Client: The target is an N-acetyltransferase from Actinomycetes: MKSDAKVTDAPGARRYEAHVEGRLAGFATYIRTPEMVAFLHTEVDPEFEGRGVGSSLARHALDEARERGQSVLAACPFIAGWIAHHPEYEDLEYRPRSAVSD

The starting nanobody is: EVQLVESGGGLVQPGGSLRLSCAASGFTFSSSLMSWVRQAPGKGLEWIGRIDSSGSTVYNPSLKSLVTISRDNSKNTLYLQMNSLRAEDTATYYCARFPIKINAEEYWGQGTTVTVSS

Predicted structure:
């Protein structure tokens, strides 16, 4: 899918925003700590479906988490599914270290 | 007007349990995706988990064994059950509705404080 979305971080709103032709086309909300970022919800405006907005959001946000040295908690189903189909980002996922984990 | 009001906080001994409530009004609670978030003194926000309109939950893996989120749509109330509390669980606990549509606002309650101390 070809994308013309510009993705920026809007930390005051705790979300990444995707703009297409200057219009807000989608966003991914998060809570960030120094050690990790939890992605909570991803939304793409129906007017902009099929334009790669969701993929652009995921790619940009995950690349930035890597640059910051942060682990990723993919509470958002879209981001979780995207990582499953893009294994180059699996190394970012937060992994609990439970002693009883099987 | 959207309102989220948490209650049930207080002082609890280590190892204790507590159930928090969040009374919701001003929106269609039964169709909403709701979250719990906490903030320990001097720390950043920590997401606890969410529950969707069908009752399906997702939890922060670090907290999964300690918490249970539930909802009662007939009472417009969101719940957080916490067990085996420790001093590090001392925090202000918020219920929140994060945006699911472009240009929608996020809404937070005022928070209820839980202190775990002997």
């Amino acid at each position: 899918m070809k994308s013309d979305a510009k993705v920026t971080d809007a930390p005051g709103a705790r979300r990444y925003e995707a703009h297409v032709e200057g219009r807000l086309a989608g966003f991914a909300t998060y809570i960030r700590t120094p050690e990790m970022v939890a992605f909570l919800h991803t939304e793409v405006d129906p007017e902009f479906e099929g334009r790669g907005v969701g993929s652009s959001l995921a790619r940009h946000a995950l690349d930035e988490a890597r640059e910051r040295g942060q682990s990723v908690l993919a509470a958002c189903p879209f981001i979780a599914g995207w990582i499953a189909h893009h294994p180059e980002y699996e190394d970012l996922e937060y992994r609990p270290r439970s002693a009883v984990s099987d | 007007e959207v309102q989220l009001v948490e209650s049930g906080g207080g002082l609890v001994q280590p190892g204790g349990s507590l159930r928090l409530s969040c009374a919701a009004s001003g929106f269609t609670f039964s169709s909403s995706l709701m979250s719990w978030v906490r903030q320990a003194p001097g720390k950043g926000l920590e997401w606890i988990g969410r529950i969707d309109s069908s009752g399906s939950t997702v939890y922060n893996p670090s907290l999964k064994s300690l918490v249970t989120i539930s909802r009662d749509n007939s009472k417009n109330t969101l719940y957080l059950q916490m067990n085996s509390l420790r001093a590090e669980d001392t925090a202000t606990y918020y219920c929140a509705r994060f945006p699911i549509k472009i240009n929608a606002e996020e809404y937070w309650g005022q928070g209820t404080t839980v202190t775990v101390s002997s």

Consultant: The structures and binding effects are all computed rather than measured, and may be mistaken.

Client: Numbering each chain sequentially, would methionine in place of the binder's Arg50 be a gain or a loss for binding?

Consultant: A predicted loss, so the start remains the reference, our best design so far. In CDR2, arginine hydrogen-bonds to the backbone of target Ala75 and rests against Pro77. Methionine cannot make that bond, which may matter here, though the variant's placement is uncertain.

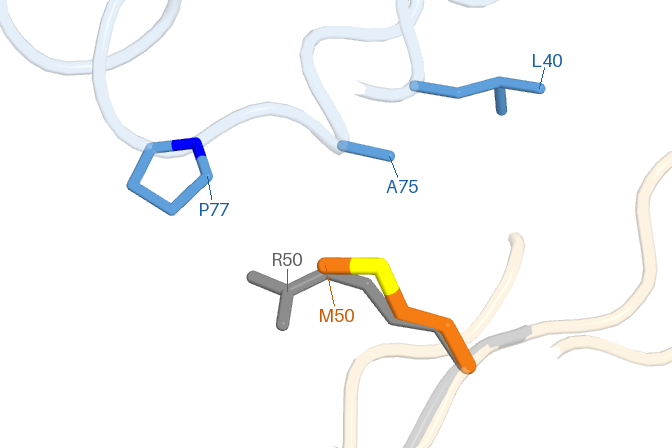
Methionine in place of Arg50, overlaid on the reference pose near target Leu40, Ala75 and Pro77, with the old side chain gray, the new orange and target residues blue. In every panel, a dashed line is a polar contact in that particular model; the description keeps to bonds found in a majority of the models.

Client: How does lysine in place of Arg50, with isoleucine in place of Val58, look for binding?

Consultant: Unremarkable, with predicted binding about unchanged; the reference stays. Lysine keeps the charge and hydrogen-bonds to the backbones of target Leu40 and Ala75. Isoleucine, also in CDR2, sits against Ala75, which valine only grazes.

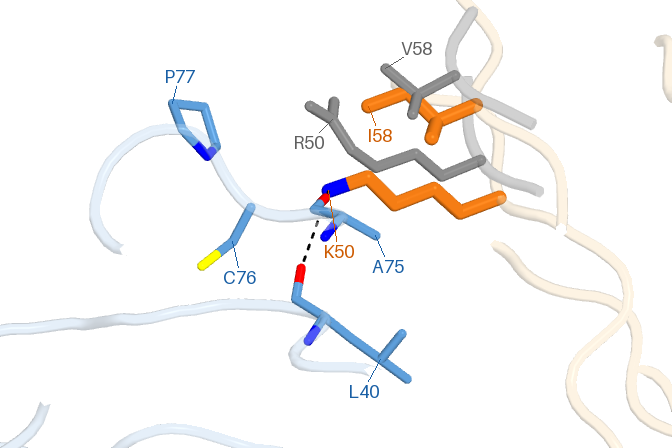
Lysine and isoleucine in place of Arg50 and Val58, near target Leu40, Ala75 and Pro77.

Client: Can I order isoleucine in place of both Phe98 and Asn103 without worrying about losing binding?

Consultant: Yes, binding is expected to improve, and this CDR3 pair joins the reference. Ile98 keeps phenylalanine's contact with target Leu40 and adds Thr29, while position 103 goes from brushing target Leu24 to no lasting contact. Binder Leu33 and Trp47 gain target His41 and Ala38 respectively; binder Pro99 and Ile102 lose Phe27 and Asp45. A smaller residue at 98 may let the surfaces settle together, but neither edit is tested alone.

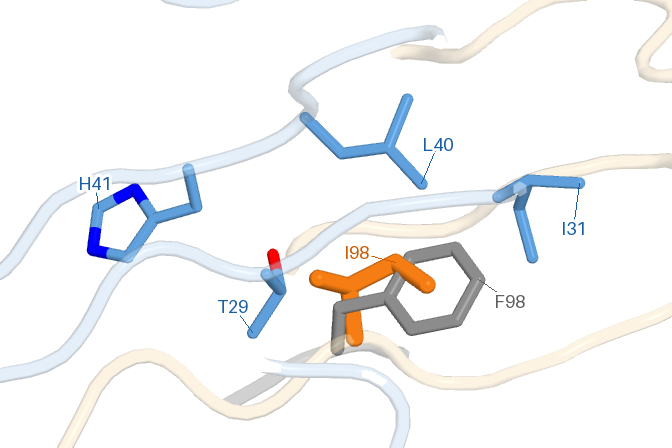
Isoleucine in place of Phe98, near target Thr29, Ile31, Leu40 and His41.

Client: Would proline in place of Arg50 be a gain or a loss?

Consultant: A large predicted loss, with no reliable placement. Proline gives up the hydrogen bond to target Ala75 and probably distorts the binder's backbone too.

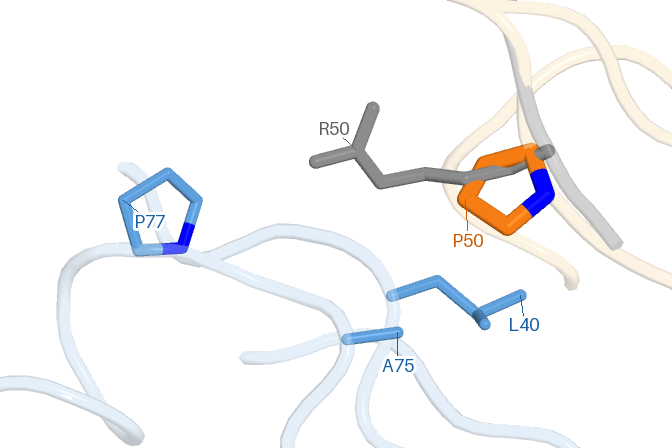
Proline in place of Arg50, overlaid near target Leu40, Ala75 and Pro77.

Client: How does tyrosine in place of Val58, with leucine in place of Ile102, look?

Consultant: Poor; modelled binding deteriorates. Tyrosine meets target Ala75 as valine does. In CDR3, leucine keeps target Gly26 and Phe27 but trades Leu24 for Asp45. This step alone cannot assign the blame.

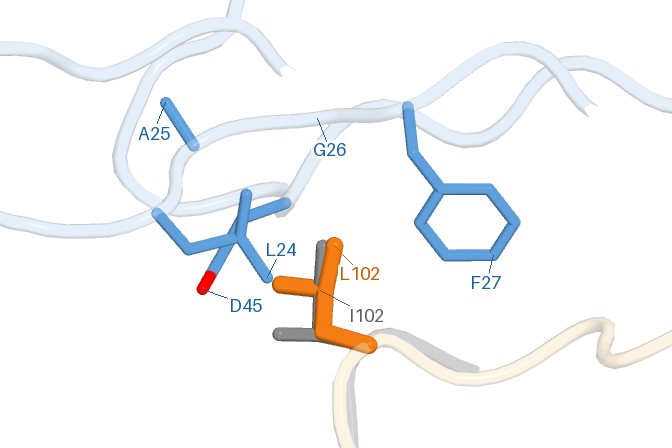
Leucine in place of Ile102, near target Leu24, Gly26, Phe27 and Asp45.

Client: Can I safely order alanine in place of Val58?

Consultant: No, binding is predicted to drop. Valine lies against target Ala75, whereas alanine hardly reaches it, suggesting that this small hydrophobic contact is useful.

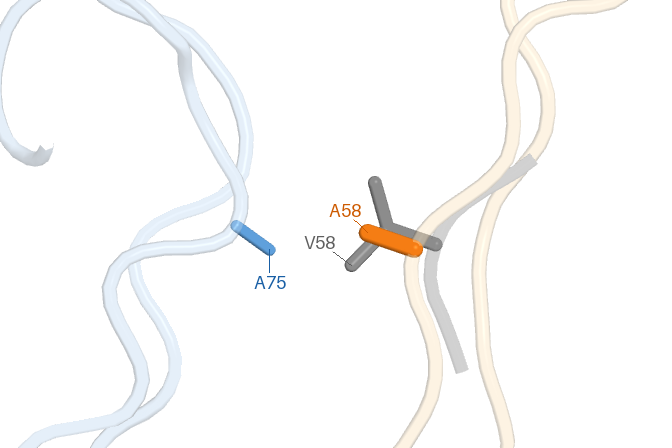
Alanine in place of Val58, near target Ala75.

Client: Would isoleucine in place of Arg50, with methionine in place of Tyr59, be a gain or a loss?

Consultant: A large computed loss, and the variant's position is unclear. The bond to target Ala75 is no longer possible. Tyr59, in CDR2, has no stable target contact, so any cost there may be indirect.

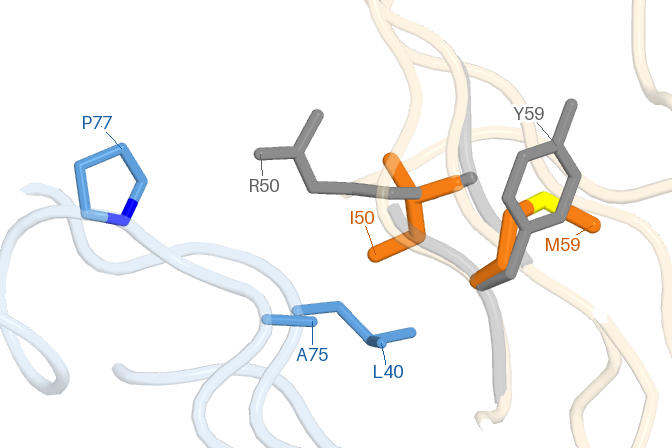
Isoleucine and methionine in place of Arg50 and Tyr59, overlaid near target Leu40, Ala75 and Pro77.

Client: How does leucine in place of Ile102 look alone?

Consultant: Unremarkable, with predicted binding about level, so the reference stands. Leucine retains target Leu24, Gly26 and Phe27 and adds Asp45. That points to Tyr58, alone or in combination, as the trouble in the earlier pair.

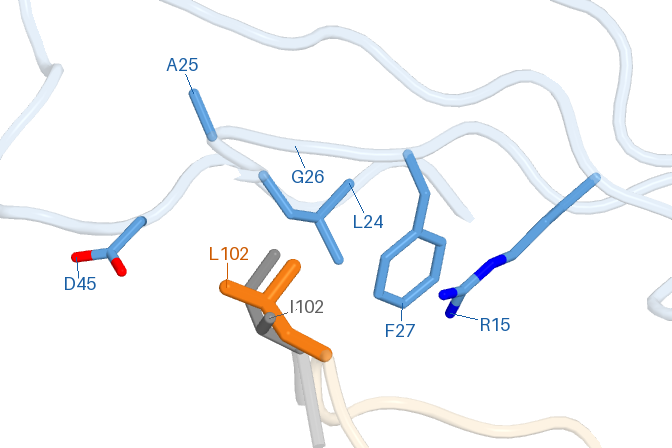
Leucine in place of Ile102, near target Arg15, Leu24, Gly26, Phe27 and Asp45.

Client: Can I order tyrosine in place of Arg50 without losing binding?

Consultant: No, expect a steep drop. A rigid ring may fit badly where flexible arginine reaches the backbone of target Ala75, though there is no dependable structure to confirm it.

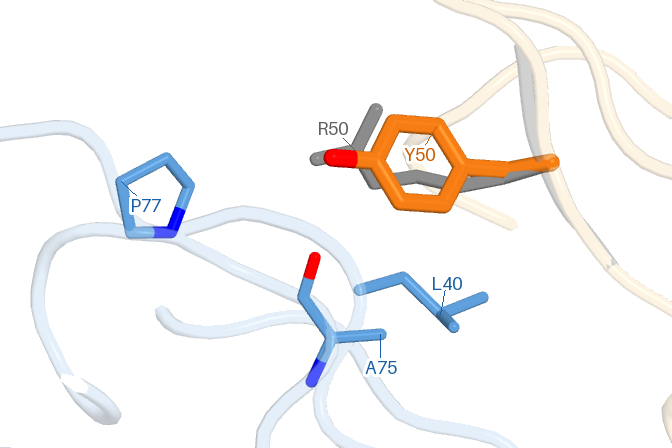
Tyrosine in place of Arg50, overlaid near target Leu40, Ala75 and Pro77.

Client: Is tryptophan in place of Ala104 a gain or a loss?

Consultant: A large predicted loss. This CDR3 alanine just brushes target Arg15. Tryptophan may be too bulky there, but its contacts cannot be assigned.

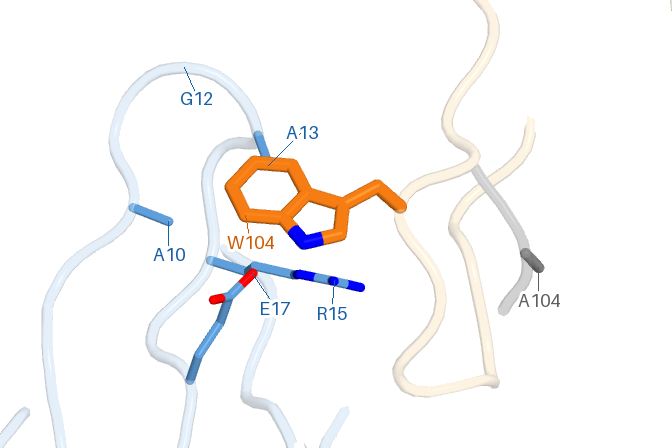
Tryptophan in place of Ala104, overlaid near target Ala13, Arg15 and Glu17.

Client: How does alanine in place of Pro99, with arginine in place of Ile102, look?

Consultant: Poor; computed binding weakens, and the arrangement is uncertain. In the reference, proline touches target Thr29, and isoleucine covers Leu24, Gly26 and Phe27. Loosening CDR3 or putting a charge on that nonpolar patch could each be responsible.

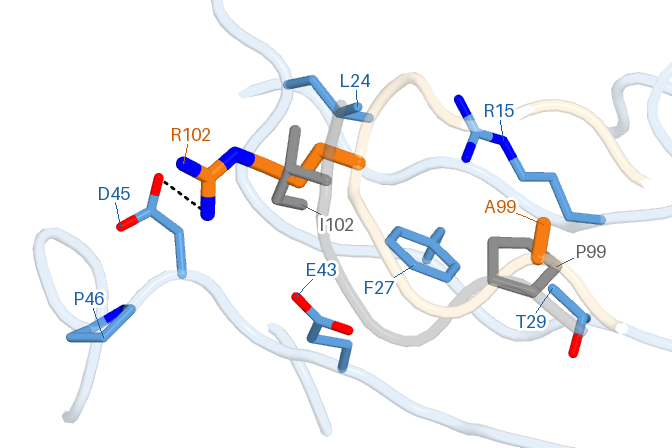
Alanine and arginine in place of Pro99 and Ile102, near target Leu24, Phe27 and Thr29.

Client: Can I order glutamate in place of Ala104 without worry?

Consultant: Yes, predicted binding improves greatly, making this the new reference. Like alanine, glutamate only skims target Arg15, so the contacts don't explain the gain. Longer-range attraction to that arginine is one possibility.

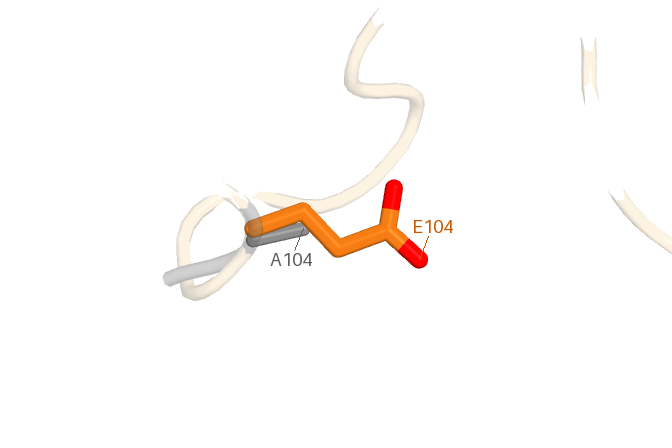
Glutamate in place of Ala104, with no target residue close enough to draw.

Client: Would tyrosine in place of Lys101 be a gain or a loss?

Consultant: A large modelled loss. Either side chain at this CDR3 position only grazes target Phe27, and binder Ile102 even gains target Asp45. The contacts leave the result unexplained.

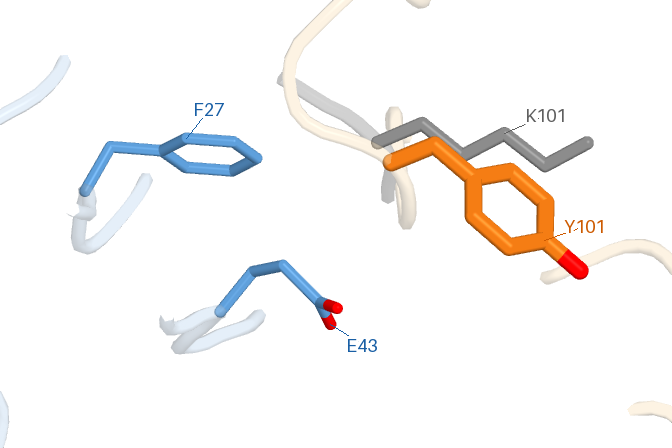
Tyrosine in place of Lys101, near target Phe27 and Glu43.

Client: How does methionine in place of Arg50 look on the current reference?

Consultant: Promising: predicted binding improves, and the edit is carried forward. Methionine exchanges the backbone hydrogen bond for nonpolar contact with target Leu40 and Ala75. Binder Pro99 also regains target Phe27, and binder Ile102 regains Asp45. The same edit hurts in the first step, so the intervening CDR3 edits evidently change what suits this position, perhaps by shifting how the binder sits.

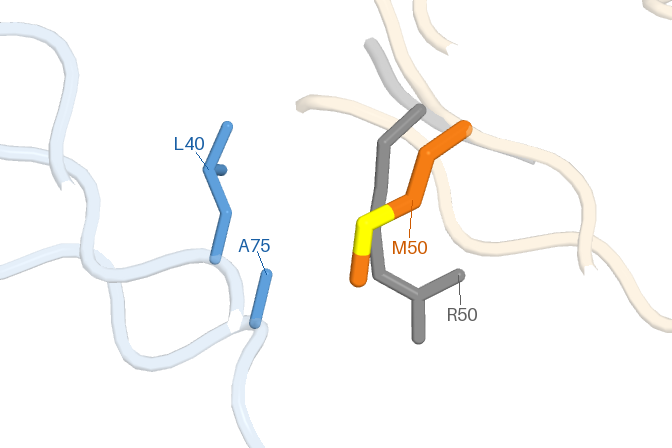
Methionine in place of Arg50, near target Leu40 and Ala75.

Client: Can I safely order methionine in place of Glu106?

Consultant: No, binding is expected to fall. This CDR3 glutamate lies against target Arg14 and forms a salt bridge with it. Neutral methionine only brushes Arg14 and Thr29, so the lost charge pair is the likely cost.

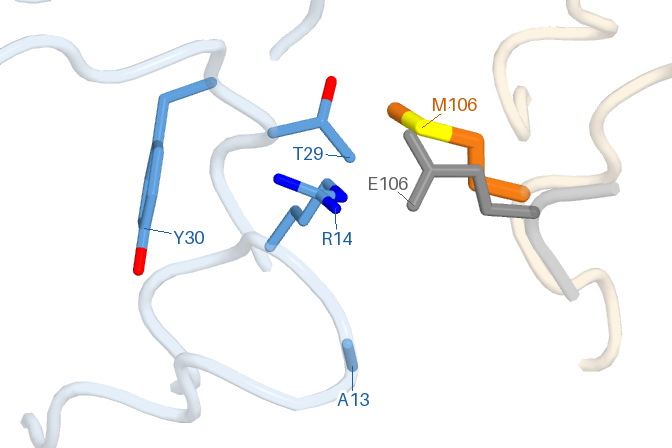
Methionine in place of Glu106, near target Arg14 and Thr29.

Client: Would leucine in place of Ile102 now be a gain or a loss?

Consultant: Neither one, by prediction, so isoleucine stays. Leucine keeps target Leu24, Phe27 and Asp45 and adds Ala25 and Glu43. Touching more residues need not help; either side chain seems to cover the patch adequately.

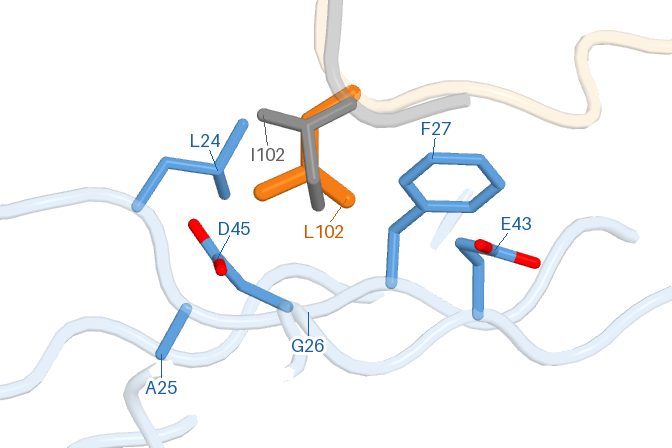
Leucine in place of Ile102, near target Leu24, Ala25, Phe27, Glu43 and Asp45.

Client: How does tyrosine in place of Glu106 look?

Consultant: Very poor; modelled binding deteriorates sharply. Tyrosine still leans on target Arg14 and reaches Ile31, but the salt bridge is gone, and binder Ile102 loses target Asp45. Bulk apparently cannot replace the charge.

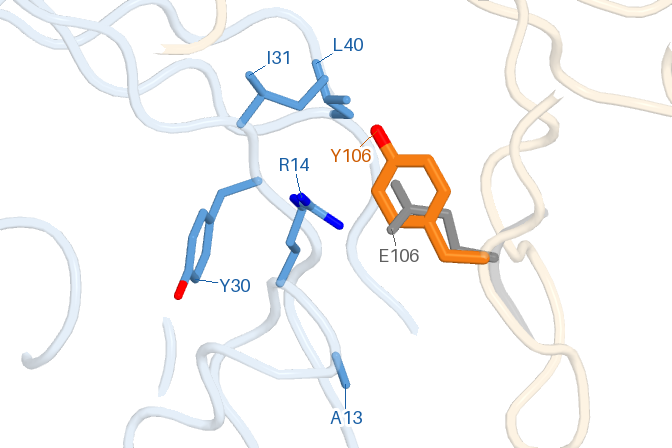
Tyrosine in place of Glu106, near target Arg14 and Ile31.

Client: Which design ranks best overall?

Consultant: The one carrying Met50, Ile98, Ile103 and Glu104: EVQLVESGGGLVQPGGSLRLSCAASGFTFSSSLMSWVRQAPGKGLEWIGMIDSSGSTVYNPSLKSLVTISRDNSKNTLYLQMNSLRAEDTATYYCARIPIKIIEEEYWGQGTTVTVSS

Its predicted binding is far better than the start's, and its interface is modelled with confidence.

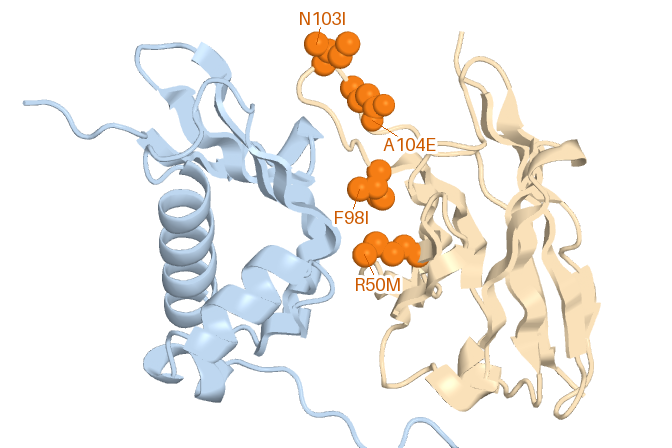
The final complex, target pale blue and binder pale orange, with side chains that differ from the start as orange spheres.

Client: What does this target want from a binder?

Consultant: The predictions favor nonpolar coverage of its strands. Binder Trp47 spans target Ile31, Ala38, Leu40, Leu73 and Ala75, supported by binder Leu33, Val37, Pro61, Ile100 and Trp108, although no step varies these. Around target Leu40 and Ala75, they favor valine or possibly isoleucine at binder position 58, and a flexible, unbranched chain at 50: arginine or lysine with the starting CDR3, methionine with the final one.

In CDR3, they favor Ile98 and Ile103 as a pair, isoleucine or leucine at 102 over target Leu24 and Phe27, and keeping Pro99 and Lys101. They also favor two glutamates, Glu106 bridging to target Arg14 and Glu104 near target Arg15.

They argue against proline or tyrosine at 50, alanine and probably tyrosine at 58, tyrosine at 101, tryptophan at 104, and losing the charge at 106. Ile50 with Met59 and Ala99 with Arg102 also fare poorly, though only as pairs can they be judged.